# Reading antibody substitutions against a helix-turn-helix protein

The surface covered by this antibody Fv combines helices, strands and loops, with charged side chains scattered among small nonpolar patches. It belongs to a helix-turn-helix domain-containing protein from the Terrabacteria group. All structures and binding effects here were computed, so each is a prediction and none a measurement.

Target sequence: MTQAPSSSEELLQVLNALASPHRLRIIAALAGSRVYVSQLARQLQMNRPLLYMHLQRLEAAGLVTGTLETTRDGSSVKYFELVPFVLSLTPEAITEAMRSPQSEQVETGGAGTGGPQSGGSGEDKS

Starting antibody: VH: QVQLVQSGAEVKKPGASVKVSCKASGYTFEIAVIHWVRQAPGQGLEWMGRIDPENGFKKYAPRLQDRVTMTRDTSTSTVYMELSSLRSEDTAVYYCARYALGEIFDYWGQGTTVTVSS VL: DVVMTQSPLSLPVTLGQPASISCKSSQSLVLTNGSSSLHWFQQRPGQSPRRLIAKVSNRSSGVPDRFSGSGSGTDFTLKISRVEAEDVGVYYCMQHVRGPATFGQGTRLEIK

Numbering is sequential along each chain. At the start, the heavy chain covered mainly the target's helices, around Glu9 to Gln13 and Tyr52 to Ala60. The light chain lay over target Thr65 to Thr67, Glu81 to Val83, and Ser33. Each variant was compared with the parent sequence, meaning the best design up to that point.

## Heavy-chain glycine 56 to aspartate

Heavy-chain Gly56, in CDR-H2, only grazed target Glu9. With aspartate, predicted binding deteriorated, and the glycine was kept.

The variant could not be placed reliably on the target. Repulsion from target Glu9, or loss of a backbone shape that glycine allows, may have been responsible.

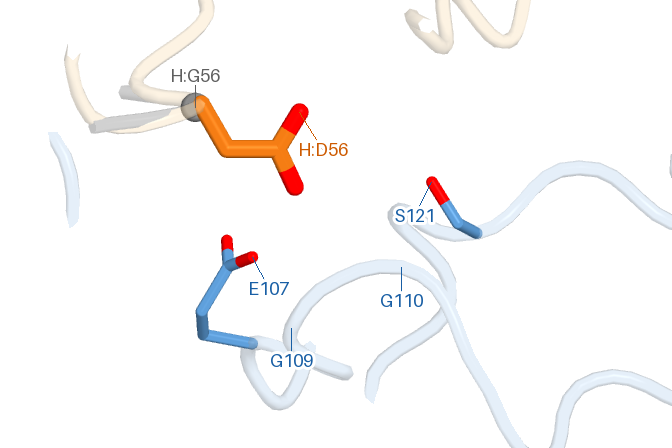
Heavy-chain glycine 56 (gray) to aspartate (orange), with target Glu107, Gly109, Gly110 and Ser121 (blue). Dashes in these pictures mark polar contacts in a single prediction; some don't hold up in repeat predictions, and the text doesn't count them.

## Light-chain arginine 98 to glutamine

In CDR-L3, light-chain Arg98 made marginal contact with target Thr2. Grafting glutamine onto the parent sequence loosened its modelled grip, so arginine stayed.

No dependable pose emerged, and so slight a contact does not explain the loss.

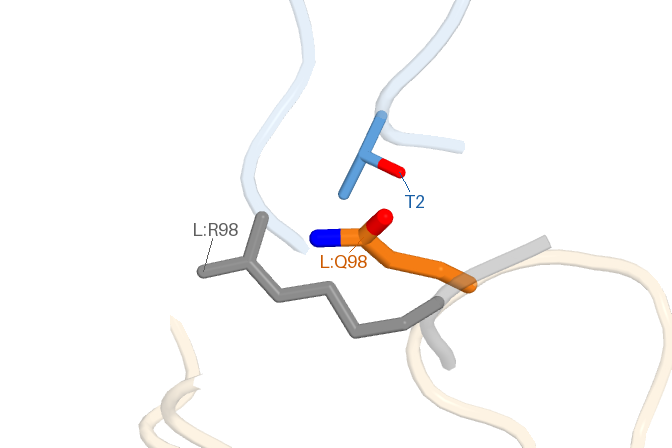
Light-chain arginine 98 to glutamine, overlaid on the parent pose beside target Thr2.

## Heavy-chain isoleucine 31 to aspartate

Heavy-chain Ile31, in CDR-H1, hydrogen-bonded through its backbone to target Gln56. Aspartate seemed to help predicted binding greatly, and this variant became the parent sequence.

The backbone bond persisted, while the pose shifted and light-chain Lys55 lost a hydrogen bond to target Thr67. These contacts do not account for the gain. Possibly a polar side chain suited a site where isoleucine had little to pack against.

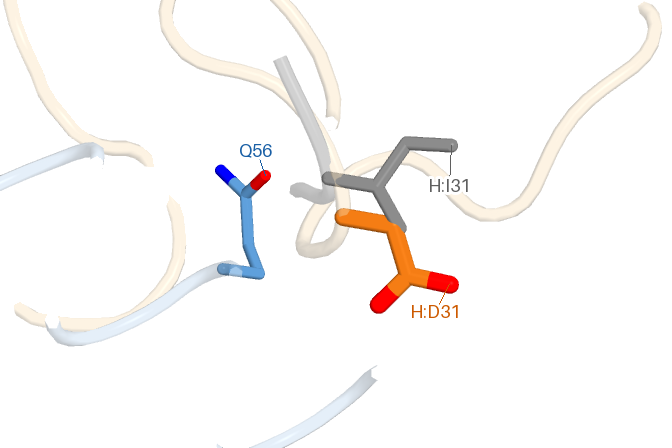
Heavy-chain isoleucine 31 to aspartate, with target Gln56.

## Heavy-chain glutamate 54 to tyrosine

Heavy-chain Glu54, in CDR-H2, rested against target Arg57 and formed a salt bridge with it. Swapping in tyrosine gave a stronger predicted binder and was carried forward.

Tyrosine lay against target Arg57 and Gly112. In the shifted pose, heavy-chain Leu101 reached target Phe80, and light-chain Lys55 regained its bond to target Thr67. Aromatic rings pair well with arginine, which, with the added contacts, may have outweighed the lost salt bridge.

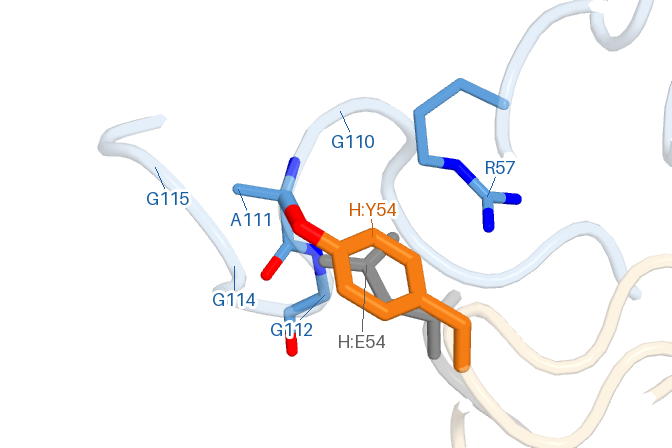
Heavy-chain glutamate 54 to tyrosine, with target Arg57 and the stretch around Gly112.

## Heavy-chain aspartate 52 to alanine

Heavy-chain Asp52, also in CDR-H2, supplied the remaining salt bridge to target Arg57. The alanine variant's computed affinity was far lower, and it was dropped.

Its position on the target was uncertain. Alanine cannot balance arginine's charge, so this pairing was probably an anchor.

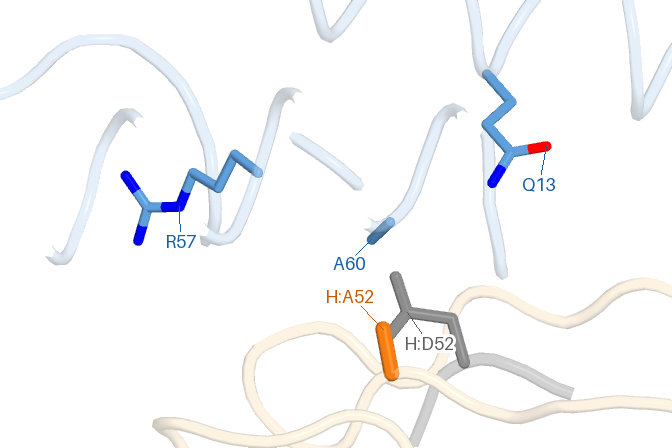
Heavy-chain aspartate 52 to alanine, with target Gln13, Arg57 and Ala60.

## Light-chain asparagine 33 to aspartate

Light-chain Asn33, in CDR-L1, touched target Ser33 and hydrogen-bonded to its backbone. With aspartate, predicted binding deteriorated sharply, and the parent sequence stood.

Aspartate formed a salt bridge with target Arg34 but also sat close to target Glu81. The pose moved, and among other changes light-chain Leu31 lost contact with target Thr65 and Val83. Like-charge repulsion plausibly cost more than the new bridge returned.

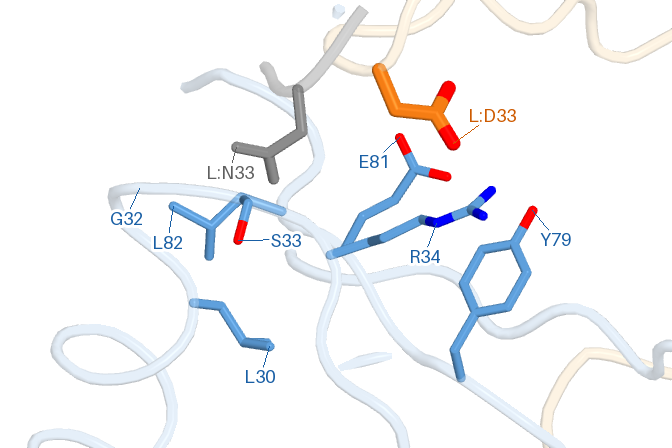
Light-chain asparagine 33 to aspartate, with target Ser33, Arg34 and Glu81.

## Light-chain threonine 32 to phenylalanine

The neighbouring light-chain Thr32 leaned on target Leu82, their backbones joined by a hydrogen bond. Phenylalanine weakened the modelled grip and was not kept.

It preserved both interactions and reached target Ala31 and Pro84. However, light-chain Asn33 and Lys55 lost hydrogen bonds to target Ser33 and Thr67, respectively. The bulky ring may have gained its contacts by displacing the light chain.

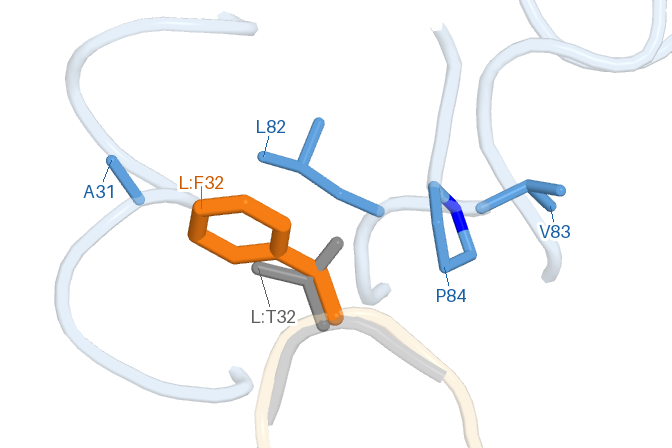
Light-chain threonine 32 to phenylalanine, with target Ala31, Leu82, Val83 and Pro84.

## Heavy-chain phenylalanine 57 to lysine

Heavy-chain Phe57, in CDR-H2, lay across target Glu9, Leu12 and Gln13. Lysine appeared to hurt predicted binding badly, so phenylalanine remained.

No trustworthy pose was obtained. Despite the nearby glutamate, a flexible charged chain probably could not replace a broad ring on this helix face.

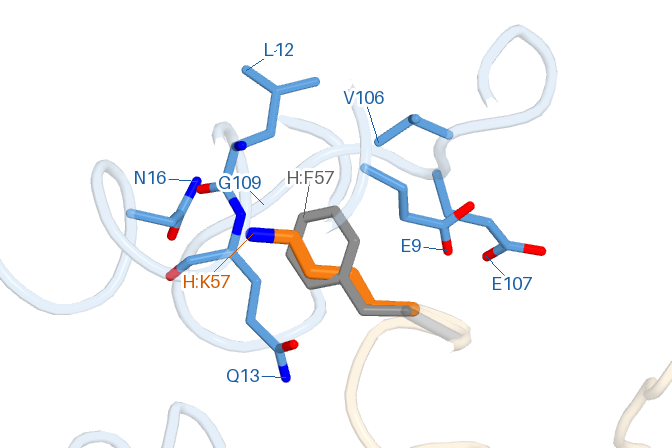
Heavy-chain phenylalanine 57 to lysine, overlaid on the parent pose with target Glu9, Leu12 and Gln13.

## Heavy-chain aspartate 31 to threonine

Heavy-chain Asp31 held the backbone bond to target Gln56. Swapping in threonine left an about equally good predicted binder, and aspartate was retained.

The bond survived a shift that separated heavy-chain Tyr60 from target Gln102. Negative charge therefore seemed unnecessary here, and the earlier gain may have come from replacing isoleucine with something smaller and more polar.

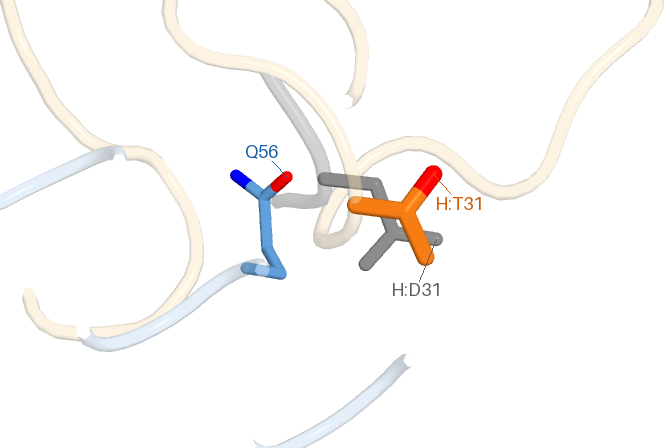
Heavy-chain aspartate 31 to threonine, with target Gln56.

## Heavy-chain phenylalanine 57 to serine

Serine next replaced the heavy-chain Phe57 ring that covered target Glu9, Leu12 and Gln13. Computed affinity was far lower, and the parent sequence was unchanged.

Again the pose was unresolved. With both a long charged residue and a small neutral one faring poorly, lost ring packing was the likeliest shared cause.

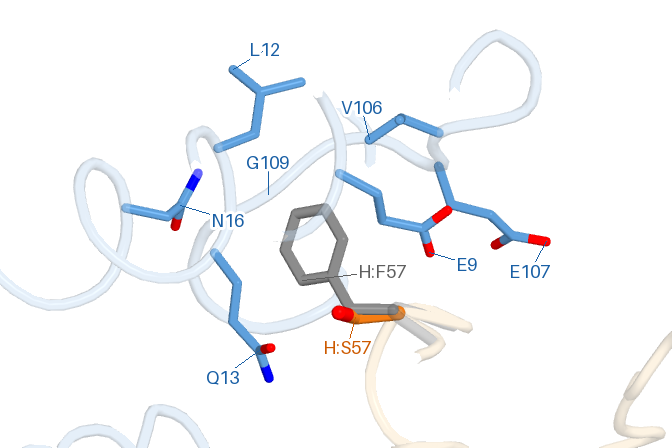
Heavy-chain phenylalanine 57 to serine, overlaid on the parent pose with target Glu9, Leu12 and Gln13.

## Light-chain asparagine 33 to serine

Light-chain Asn33 still bonded to the backbone of target Ser33. With serine, predicted binding improved, making this the parent sequence.

The new side chain nestled against target Ser33, Arg34 and Glu81 and hydrogen-bonded to the glutamate. Heavy-chain Leu101 also gained contact with target Glu59. A small neutral residue apparently fitted beside the glutamate without aspartate's repulsion.

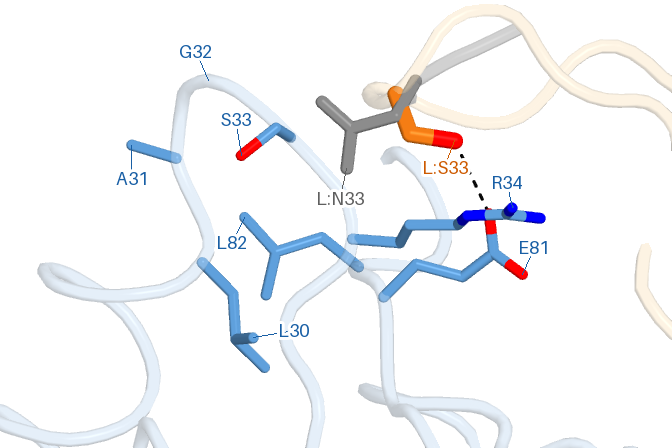
Light-chain asparagine 33 to serine, with target Ser33, Arg34 and Glu81.

## Light-chain serine 33 to alanine

Alanine removed the hydroxyl of light-chain Ser33, which had bonded to target Glu81. The modelled grip was essentially unchanged, and serine stayed.

Alanine still touched target Ser33 and Arg34, while a shift brought light-chain Leu31 against target Pro84. The hydroxyl's bond thus seemed dispensable or readily compensated.

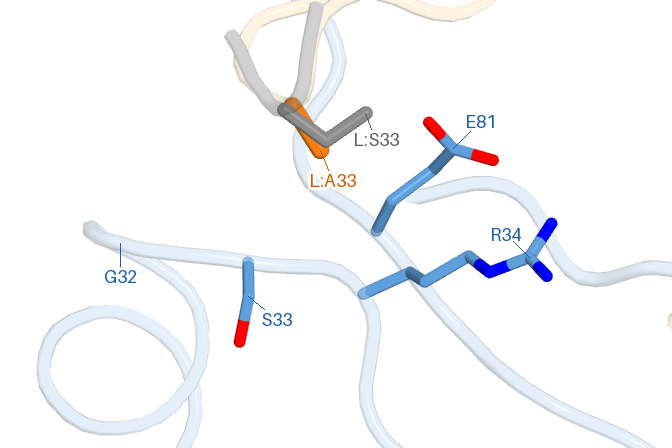
Light-chain serine 33 to alanine, with target Gly32, Ser33, Arg34 and Glu81.

## Heavy-chain glutamate 103 to tryptophan

Heavy-chain Glu103, in CDR-H3, rested on target Leu68. Tryptophan seemed to harm predicted binding and was set aside.

It merely brushed target Leu68 and Lys78. The altered pose gained salt bridges elsewhere but lost the one from heavy-chain Lys58 to target Glu9, along with heavy-chain Gly102's backbone bond to target Glu59. The ring may have disturbed the interface while adding little packing.

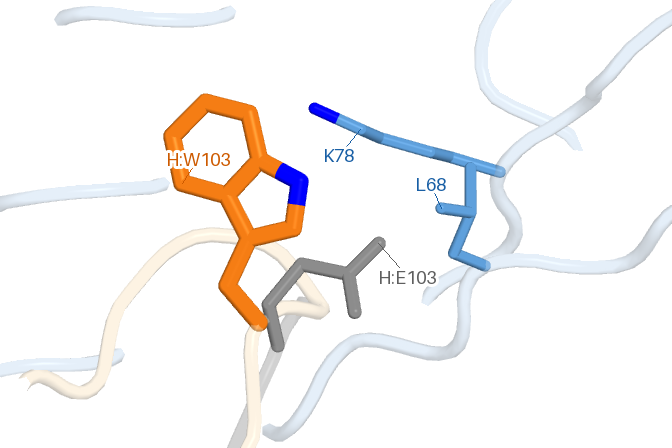
Heavy-chain glutamate 103 to tryptophan, with target Leu68 and Lys78.

## Light-chain serine 33 to glycine

Light-chain Ser33 contacted target Ser33, Arg34 and Glu81. Glycine left the antibody a comparable predicted binder, and serine was kept.

In the adjusted pose, the backbones of the glycine and light-chain Ser35 bonded to target Glu81, and light-chain Ser35 also bonded to target Arg34. Small size and neutrality probably mattered more than any particular side-chain bond.

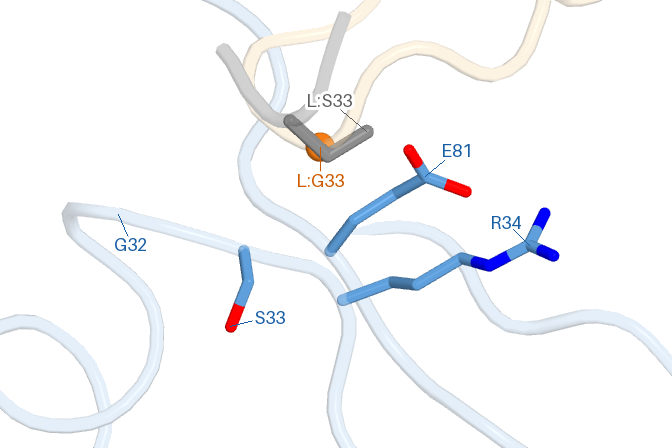
Light-chain serine 33 to glycine, with target Gly32, Ser33, Arg34 and Glu81.

## The resulting design and the target's preferences

The best design carried heavy-chain isoleucine 31 to aspartate, heavy-chain glutamate 54 to tyrosine and light-chain asparagine 33 to serine. It was predicted to bind far better than the start, with a confidently modelled interface.

Final antibody: VH: QVQLVQSGAEVKKPGASVKVSCKASGYTFEDAVIHWVRQAPGQGLEWMGRIDPYNGFKKYAPRLQDRVTMTRDTSTSTVYMELSSLRSEDTAVYYCARYALGEIFDYWGQGTTVTVSS VL: DVVMTQSPLSLPVTLGQPASISCKSSQSLVLTSGSSSLHWFQQRPGQSPRRLIAKVSNRSSGVPDRFSGSGSGTDFTLKISRVEAEDVGVYYCMQHVRGPATFGQGTRLEIK

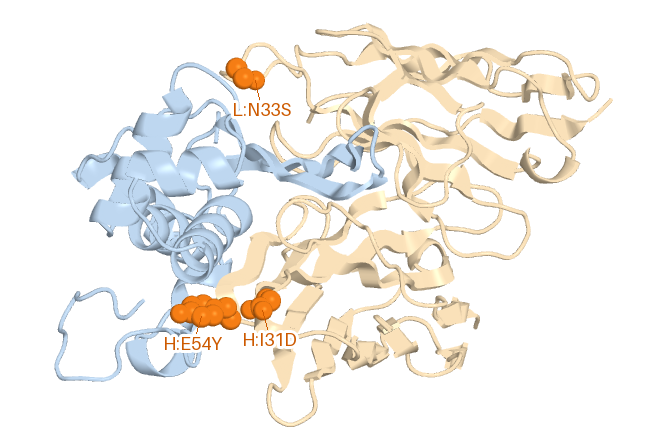
The final complex, with the target pale blue, the antibody pale orange and the substituted side chains as orange spheres.

On the helices, the predictions favored an aromatic ring at heavy-chain 57, and aspartate at heavy-chain 52 with tyrosine at 54 to engage target Arg57. Heavy-chain Tyr99, Leu101 and Gly102 gathered around target Glu59, and light-chain Lys55 bonded along a strand, though these positions were not varied.

They also favored a small polar residue at heavy-chain 31, a small neutral one at light-chain 33, and keeping heavy-chain Gly56 and light-chain Arg98 despite their sparse contacts. They disfavored an acid beside target Glu81 and bulky rings at light-chain 32 or heavy-chain 103, where new contacts came at the expense of existing ones.